Scientist: The target is the DUF4286 family protein from Lacihabitans, and the binder is a nanobody.
Target sequence: MLLENITFSVSKSNSAAFEAWIKGEIEDIRIWVEDIHSYKLLTEIDPESSNYSIQFTFSTKEQFDVFKQLHFDVLLSKAQNKFLGEILHFNTLLQKF
Starting nanobody, the first parent sequence: QVQLQESGGGLVQAGGSLRLSCAVSGSTFNIFYLDWYRQAPGKQRELVASLLKNGRTGYADSVKGRFTITRDNAKNTVYLQMNSLKPEDTAVYYCHAIEYVREEGGKVYQYWGQGTQVTVSS

Here is the predicted structure of the unmutated complex.
């Protein structure tokens, strides 16, 4: 099983807008993934920002590759447009061992 | 290299049923998803049903329990059985395929049919 974690960092003033926005975006993605988990980080990395972990799971590499090529960059582009470039992300692909 | 041809659309009364067919031809070995989309006038195209190569299916909430996607591998044909049709199901229905090519490093290709009109009268 593969897990793509995306950590989004937004200003605290954008936290409510981000939470509302990402809930809608996740529904458009659900068919292409096995499962979705969304978390707000309680560990404070920066006092000026809120951080979120959005996790997508995949049963096969093929399923992940389809998601990555057709949906991942679209999601990131929408985030940049919605928040006028005041959003950062970092993603990590994980394999269950 | 993959061609998709839909058929089976038409005019039907609310509460009725239709079965759409999508004939898949060309190099079909690497097809990973076979899907149905629909687009009503003035709306965005939306995913209706999806069939993964391993047989797993997915459905939009608006059609769950009423629509069924199936595959006949011998005929290279995908079906969408649409039951309990409602006027809001009126749309052009498109067959869609996603090809995954391992030999090209996992490159993904998309293919679309020309669409078939479904009209549900009240």
């Amino acid at each position: 099983m593969l897990l793509e974690n995306i950590t989004f960092s937004v200003s605290k003033s954008n936290s409510a807008a981000f939470e509302a926005w990402i809930k809608g975006e996740i529904e458009d993605i659900r068919i292409w993934v096995e499962d979705i988990h969304s978390y707000k980080l309680l560990t404070e990395i920066d006092p000026e920002s809120s951080n979120y972990s959005i996790q997508f799971t995949f049963s096969t590499k093929e399923q992940f590759d389809v998601f990555k090529q057709l949906h991942f960059d679209v999601l990131l582009s929408k985030a940049q447009n919605k928040f006028l470039g005041e959003i950062l992300h970092f993603n990590t692909l994980l394999q269950k061992f | 290299q993959v061609q998709l041809q839909e058929s089976g659309g038409g005019l039907v009364q609310a509460g009725g049923s239709l079965r759409l067919s999508c004939a898949v031809s060309g190099s079909t070995f690497n097809i990973f998803y076979l899907d149905w989309y629909r687009q009503a006038p003035g709306k965005q195209r939306e995913l209706v049903a999806s069939l993964l190569k391993n047989g797993r299916t997915g459905y939009a909430d608006s059609v769950k329990g009423r629509f069924t996607i199936t595959r006949d591998n011998a005929k290279n044909t995908v079906y969408l059985q649409m039951n309990s049709l409602k006027p809001e199901d009126t749309a052009v229905y498109y067959c869609h395929a996603i090809e995954y090519v391992r030999e090209e490093g996992g490159k993904v290709y998309q293919y679309w049919g020309q669409g078939t009109q479904v009209t549900v009268s009240s």
Every structure and every outcome discussed here is computed, with no experimental confirmation. Numbering each chain sequentially, what does p.Arg56Tyr do in the binder's CDR2?

Colleague: It ranks far lower than the parent sequence, which stays in place. In the parent, the binder's Arg56 forms a salt bridge with the target's Glu34. The model cannot place Tyr56 reliably, so its new contacts are unknown. A likely reason is charge: tyrosine is neutral and cannot replace that salt bridge.

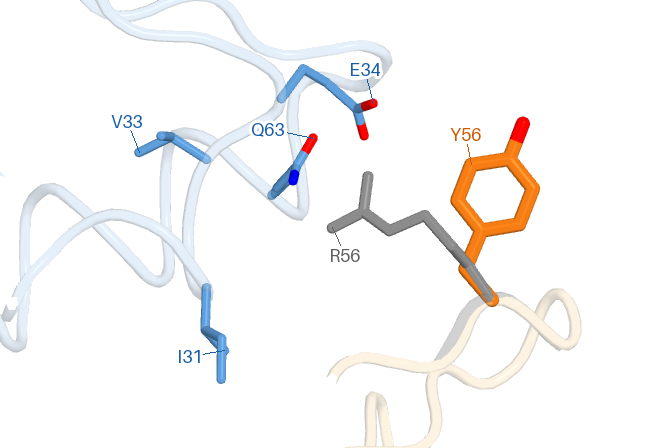
Close-up of p.Arg56Tyr laid onto the earlier design's pose, with the old side chain gray, the new one orange, and the target's Ile31, Val33, Glu34 and Gln63 blue. Here and below, any dashes link polar atoms that lie close in one sampled model; the text counts only contacts that most of the models share.

Scientist: Two positions along in CDR2, what about p.Gly58Ile?

Colleague: That variant ranks lower, so the parent sequence is unchanged. Gly58 has only a marginal contact with the target's Ile31, and the pose with isoleucine is too uncertain to read. Greasy isoleucine might seem a good neighbor for Ile31, but the added bulk is probably unwelcome where glycine has no side chain at all.

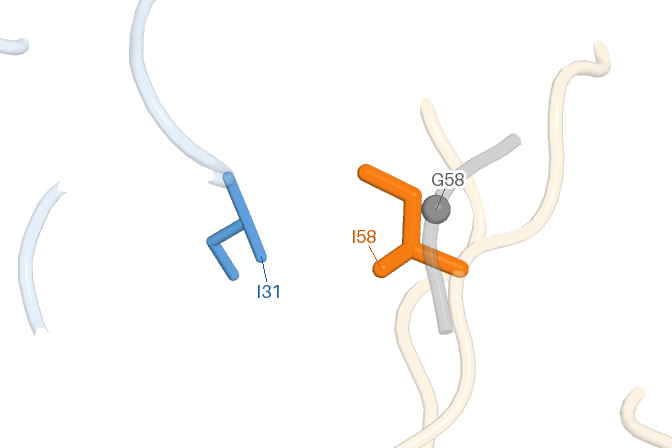
Close-up of p.Gly58Ile, with the target's Ile31 drawn.

Scientist: Now CDR3. What happens with p.Arg102Pro?

Colleague: It scores level with the parent sequence, which is kept. Arg102 makes a salt bridge with the target's Glu62, whereas Pro102 has no lasting contact with the target. Losing an ionic pair at so little cost suggests that this one adds little to the predicted binding.

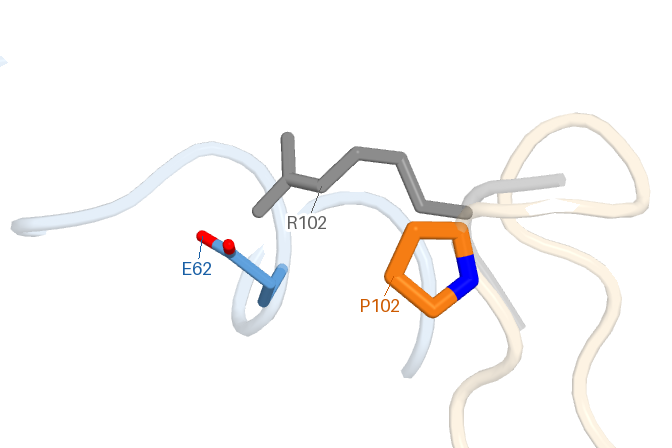
Close-up of p.Arg102Pro, with the target's Glu62 drawn.

Scientist: Also in CDR3, how does p.Tyr100Lys fare?

Colleague: It scores below the parent sequence and is not carried forward. Tyr100 packs against the target's Glu62 and Asp65 and hydrogen-bonds to Asp65. Lysine could in principle attract both acids, yet its pose is not dependable. Perhaps its charge does not make up for the lost aromatic ring.

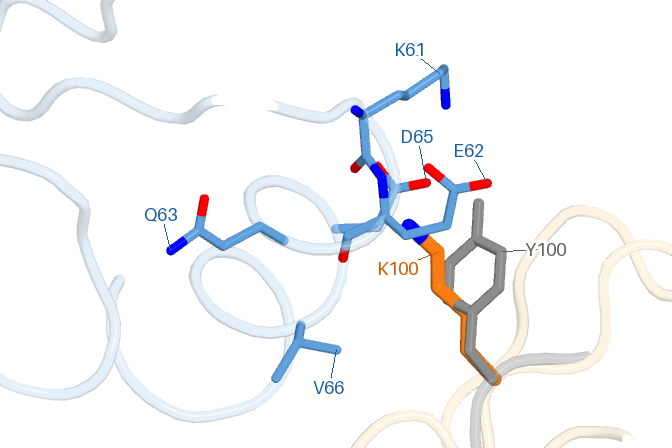
Close-up of p.Tyr100Lys laid onto the earlier design's pose, with the target's Lys61, Glu62, Gln63, Asp65 and Val66 drawn.

Scientist: Back to CDR2's Arg56, this time with an acid: p.Arg56Asp?

Colleague: This one ranks lower too, and the parent sequence stands. The replacement swaps a positive charge for a negative one, removing the salt bridge to the target's Glu34. Asp56 has no trustworthy pose, but a second acid near Glu34 would be expected to repel it.

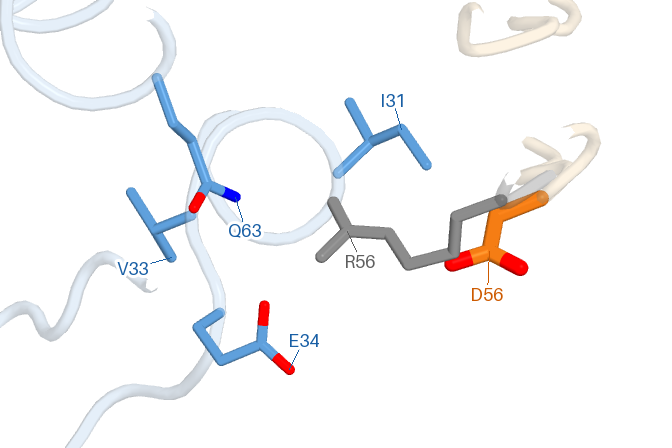
Close-up of p.Arg56Asp, with the target's Ile31, Val33, Glu34 and Gln63 drawn.

Scientist: In CDR1, what does p.Phe32Ile do?

Colleague: It scores above the parent sequence and becomes the new parent. Phe32 packs against the target's Glu62, Gln63 and Val66; Ile32 keeps Glu62 and Val66 but gives up Gln63. So fewer contacts come with a better rank, possibly because a smaller, aliphatic side chain suits this spot better than a large ring.

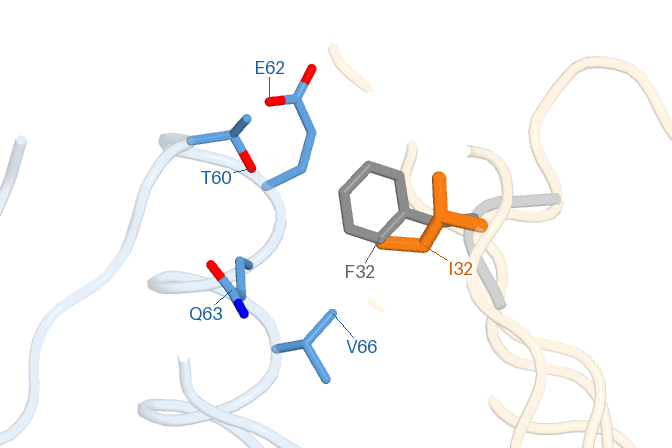
Close-up of p.Phe32Ile, with the target's Thr60, Glu62, Gln63 and Val66 drawn.

Scientist: Next, three replacements together: p.Ser50Met and p.Tyr59Pro in CDR2, with p.Ile98Tyr in CDR3.

Colleague: The combination ranks far lower, and the parent sequence is retained. Ile98 packs on the target's Trp32, Val66 and Leu70, while Ser50 lightly touches Ile31 and Trp32, and Tyr59 just reaches Ile31. None of the three new side chains has a reliable pose. Exchanging nonpolar Ile98 for a larger, more polar tyrosine may hurt, but the variant cannot say which replacement is responsible.

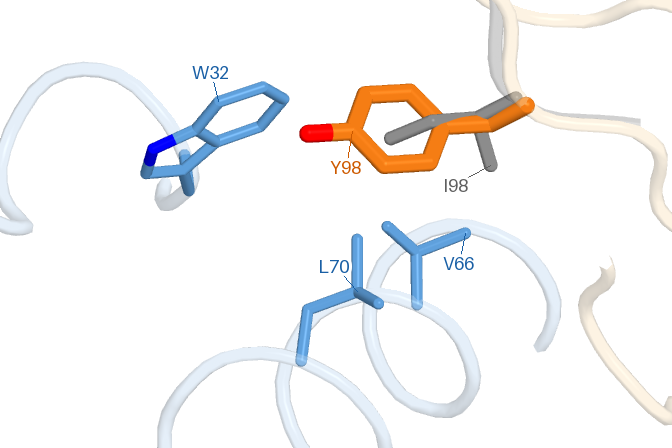
Close-up of p.Ile98Tyr, with the target's Trp32, Val66 and Leu70 drawn.

Scientist: And p.Gly106Asn in CDR3?

Colleague: There is hardly any difference in score, so the parent sequence remains. The backbone of residue 106 hydrogen-bonds to the target's Gln69 before and after. That preserved bond probably explains the tie, since it does not depend on the side chain.

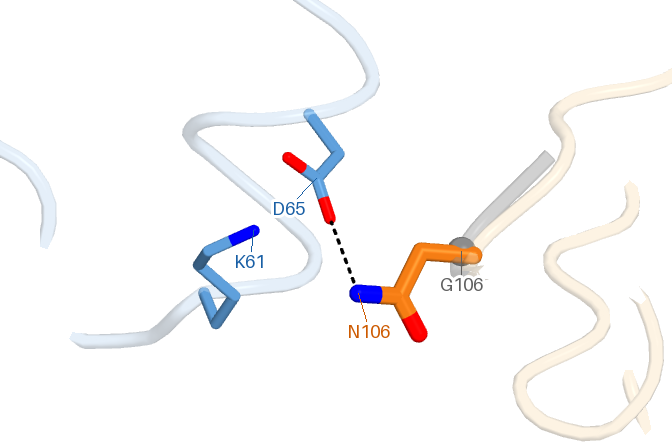
Close-up of p.Gly106Asn, with the target's Lys61 and Asp65 drawn.

Scientist: What about p.Leu52Ala in CDR2?

Colleague: It ranks higher and is carried forward as the parent sequence. Neither Leu52 nor Ala52 has a stable contact with the target, so the contacts do not explain the gain.

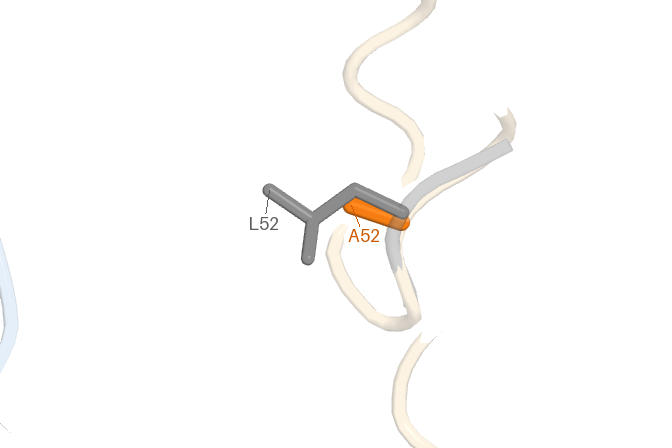
Close-up of p.Leu52Ala, where no target residue is close enough to be drawn.

Scientist: Another set of three: p.Ile32Leu in CDR1, p.Ser50Met in CDR2 and p.Val101Arg in CDR3.

Colleague: Together they score above the parent sequence and form the next parent. Residue 32 packs on the target's Glu62 either way, and residue 101 has no steady contact before or after. The visible change is at position 50, where serine's faint touch on Ile31 and Trp32 becomes real packing by methionine. A longer, nonpolar side chain plausibly suits those two residues, though the gain belongs to the set and cannot be assigned to Met50 alone.

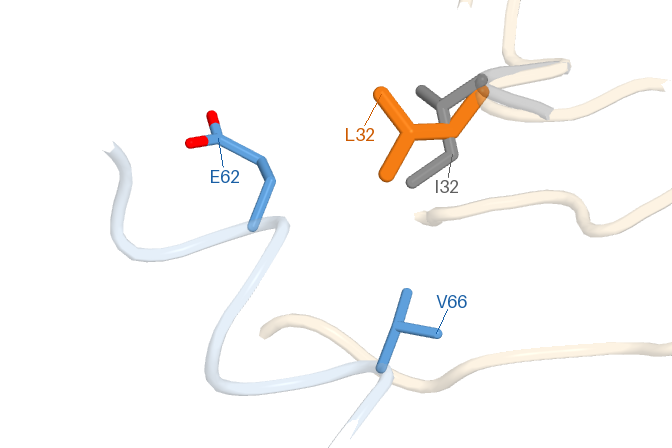
Close-up of p.Ile32Leu, with the target's Glu62 and Val66 drawn.

Scientist: With that background, how does p.Arg56Phe do?

Colleague: It ranks far lower, leaving the parent sequence as it was. In this parent, the Arg56 side chain hydrogen-bonds to the backbone of the target's Ile31 and Val33. Phe56 packs on Val33 and Glu34 instead, but a phenyl ring cannot hydrogen-bond in that way, which may be the main cost. Elsewhere, the binder's Leu32 gains Val66 and its Asn54 gains a hydrogen bond to Gln63. Against that, Ile98 loses Leu70, Val108 loses its backbone hydrogen bond to Gln69, and the binder's Asp61 comes near the like-charged Glu27.

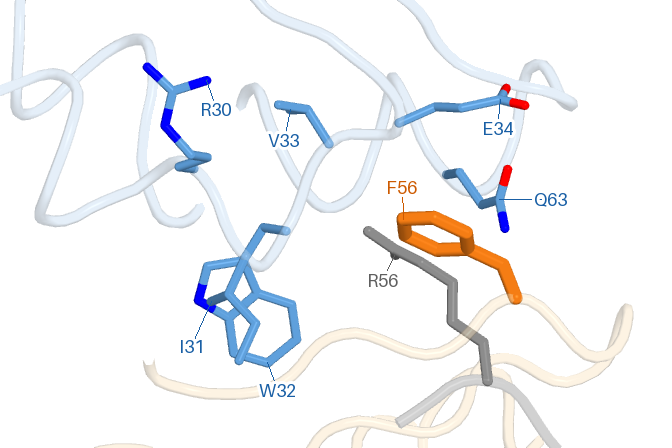
Close-up of p.Arg56Phe, with the target's Arg30, Ile31, Trp32, Val33, Glu34 and Gln63 drawn.

Scientist: Would p.Tyr59Phe in CDR2 matter?

Colleague: Barely: it scores about the same, and the parent sequence is kept. Both side chains only graze the target's Ile31. The two differ by one hydroxyl group, which seems to do little here.

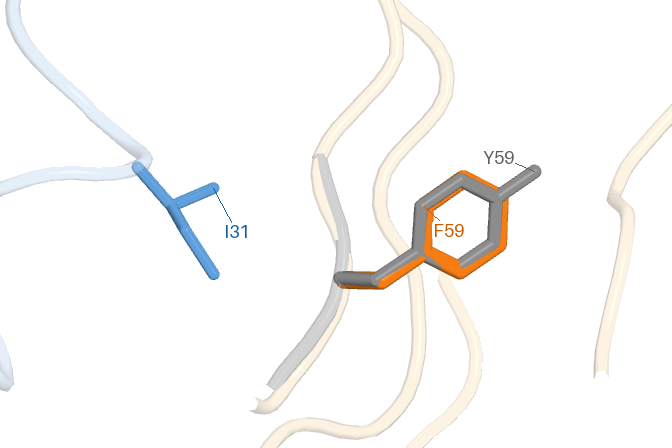
Close-up of p.Tyr59Phe, with the target's Ile31 drawn.

Scientist: Now p.Leu32Thr and p.Tyr33Gly in CDR1, combined with p.Tyr100Lys in CDR3.

Colleague: This variant ranks far lower, so the parent sequence holds. Leu32 packs on the target's Glu62, Tyr33 on Trp32 and Val66, and Tyr100 on Glu62 and Asp65, with a hydrogen bond to Asp65. None of the replacements can be placed with confidence. Losing two aromatic side chains and one aliphatic one probably strips away nonpolar surface, but the shares cannot be separated.

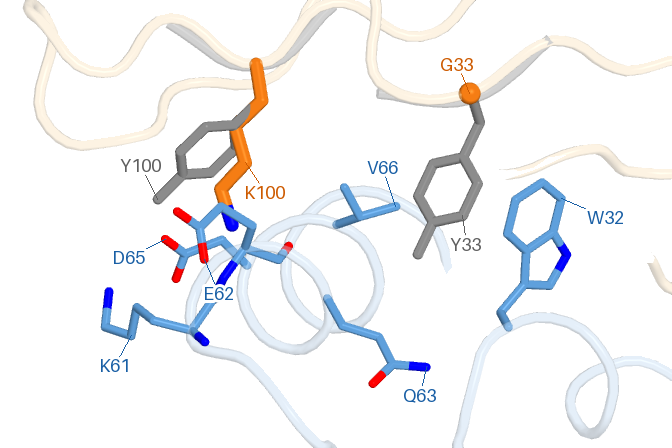
Close-up of p.Tyr100Lys and p.Tyr33Gly laid onto the earlier design's pose, with the target's Trp32, Lys61, Glu62, Gln63, Asp65 and Val66 drawn.

Scientist: And p.Leu32Tyr in CDR1 with p.Met50Ser in CDR2 and p.Arg102Glu in CDR3?

Colleague: Again the score falls far below the parent sequence, which is unchanged. Tyr32 does gain contacts: it keeps packing on the target's Glu62, adds Gln63, and hydrogen-bonds to Thr60. The binder's Arg56 also packs on Glu34. However, Ser50 only brushes Ile31 and Trp32, where Met50 packs firmly, and Glu102 sits near Glu62 in place of a salt bridge. Repulsion between those two acids is a reasonable suspect, but the replacements are not tested apart.

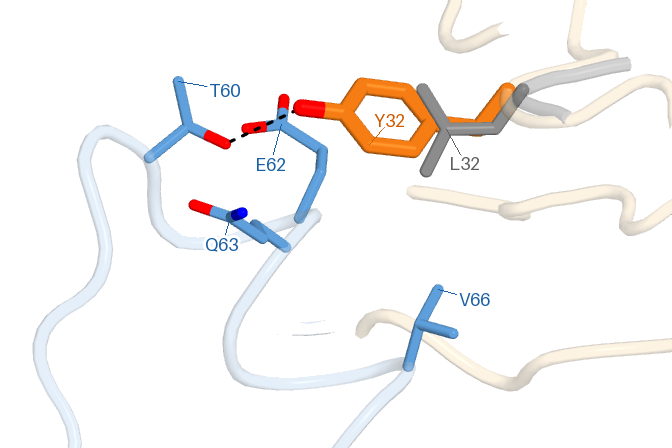
Close-up of p.Leu32Tyr, with the target's Thr60, Glu62, Gln63 and Val66 drawn.

Scientist: Position 106 in CDR3 again, now p.Gly106Asp?

Colleague: It ranks lower, and the parent sequence stays. The backbone hydrogen bond from residue 106 to the target's Gln69 survives, and Asp106 adds a salt bridge with Lys61. But it also lies near the like-charged Asp65, and the binder's Val108 loses its own backbone hydrogen bond to Gln69. The negative charge is the likely problem, since neutral asparagine is tolerated here.

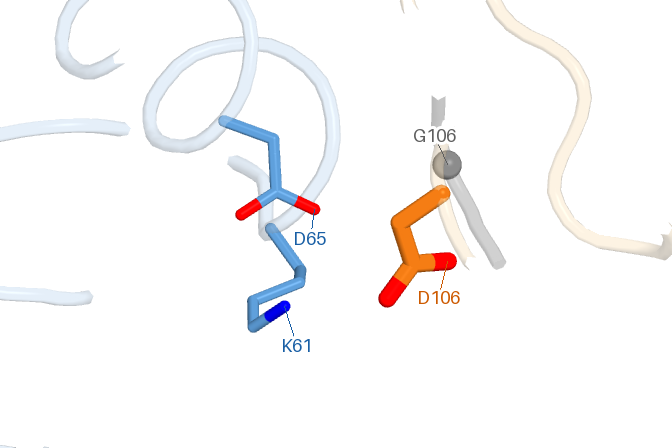
Close-up of p.Gly106Asp, with the target's Lys61 and Asp65 drawn.

Scientist: And p.Gly58Asn in CDR2?

Colleague: It scores below the parent sequence, so glycine remains. Asn58 packs on the target's Ile31 and its side chain hydrogen-bonds to that residue's backbone, both more than Gly58 manages. Meanwhile, the binder's Arg56 loses its hydrogen bond to the backbone of Val33. As with isoleucine, any sizeable side chain at 58 may be a poor fit.

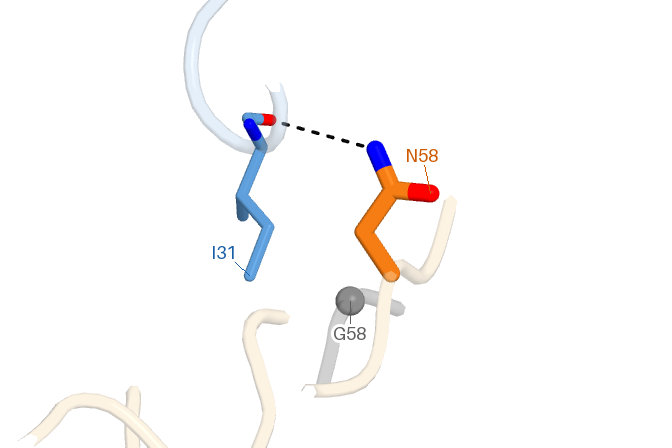
Close-up of p.Gly58Asn, with the target's Ile31 drawn.

Scientist: Which sequence does that leave on top?

Colleague: The parent sequence formed by the Leu32, Met50 and Arg101 set, which also carries Ala52. It ranks far higher than the starting nanobody, with moderate confidence in its predicted interface.
Final sequence: QVQLQESGGGLVQAGGSLRLSCAVSGSTFNILYLDWYRQAPGKQRELVAMLAKNGRTGYADSVKGRFTITRDNAKNTVYLQMNSLKPEDTAVYYCHAIEYRREEGGKVYQYWGQGTQVTVSS

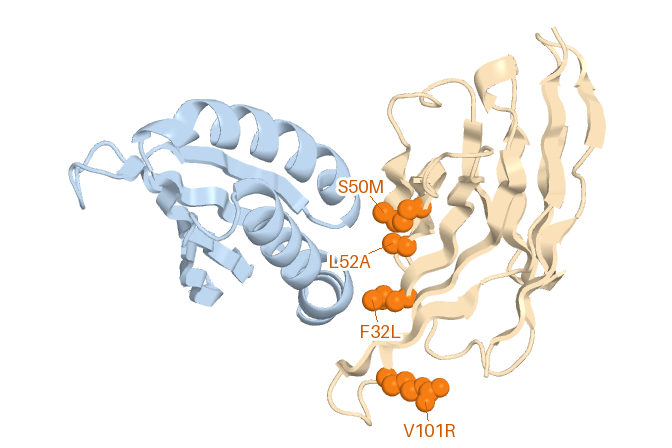
The whole final complex, with the target pale blue, the binder pale orange, and the side chains that differ from the start shown as orange spheres.

Scientist: So what does this target want from a binder?

Colleague: The predictions favor a nonpolar core around the target's Trp32, Val66 and Leu70, edged by well-placed polar contacts. Binder residues Tyr33, Ile98 and Val108 serve that core, and Leu47 packs on Ile31 and Trp32. Changes at 33 and 98 appear only in combinations that rank far lower, while 47 and 108 are never replaced, so their importance is inferred from contacts.

Position 32 favors an aliphatic side chain: isoleucine beats phenylalanine on its own, and leucine arrives in a successful set. Threonine and tyrosine there are doubtful, as both come only in losing sets. Met50 looks suited to Ile31 and Trp32, but it appears in one losing set as well as the winning one.

Position 56 wants arginine, near Glu34 and the backbone of Ile31 and Val33; tyrosine, phenylalanine and aspartate all rank lower. Position 100 favors tyrosine over lysine, beside Glu62 and Asp65. Position 58 is best left as glycine.

Position 106 accepts glycine or asparagine, but an acid near Asp65 is best avoided. Arg102 looks dispensable, since proline does about as well; glutamate facing Glu62 is a risk, though not an isolated one. Lastly, Ala52 helps without touching the target, a reminder that contacts alone do not account for every predicted gain.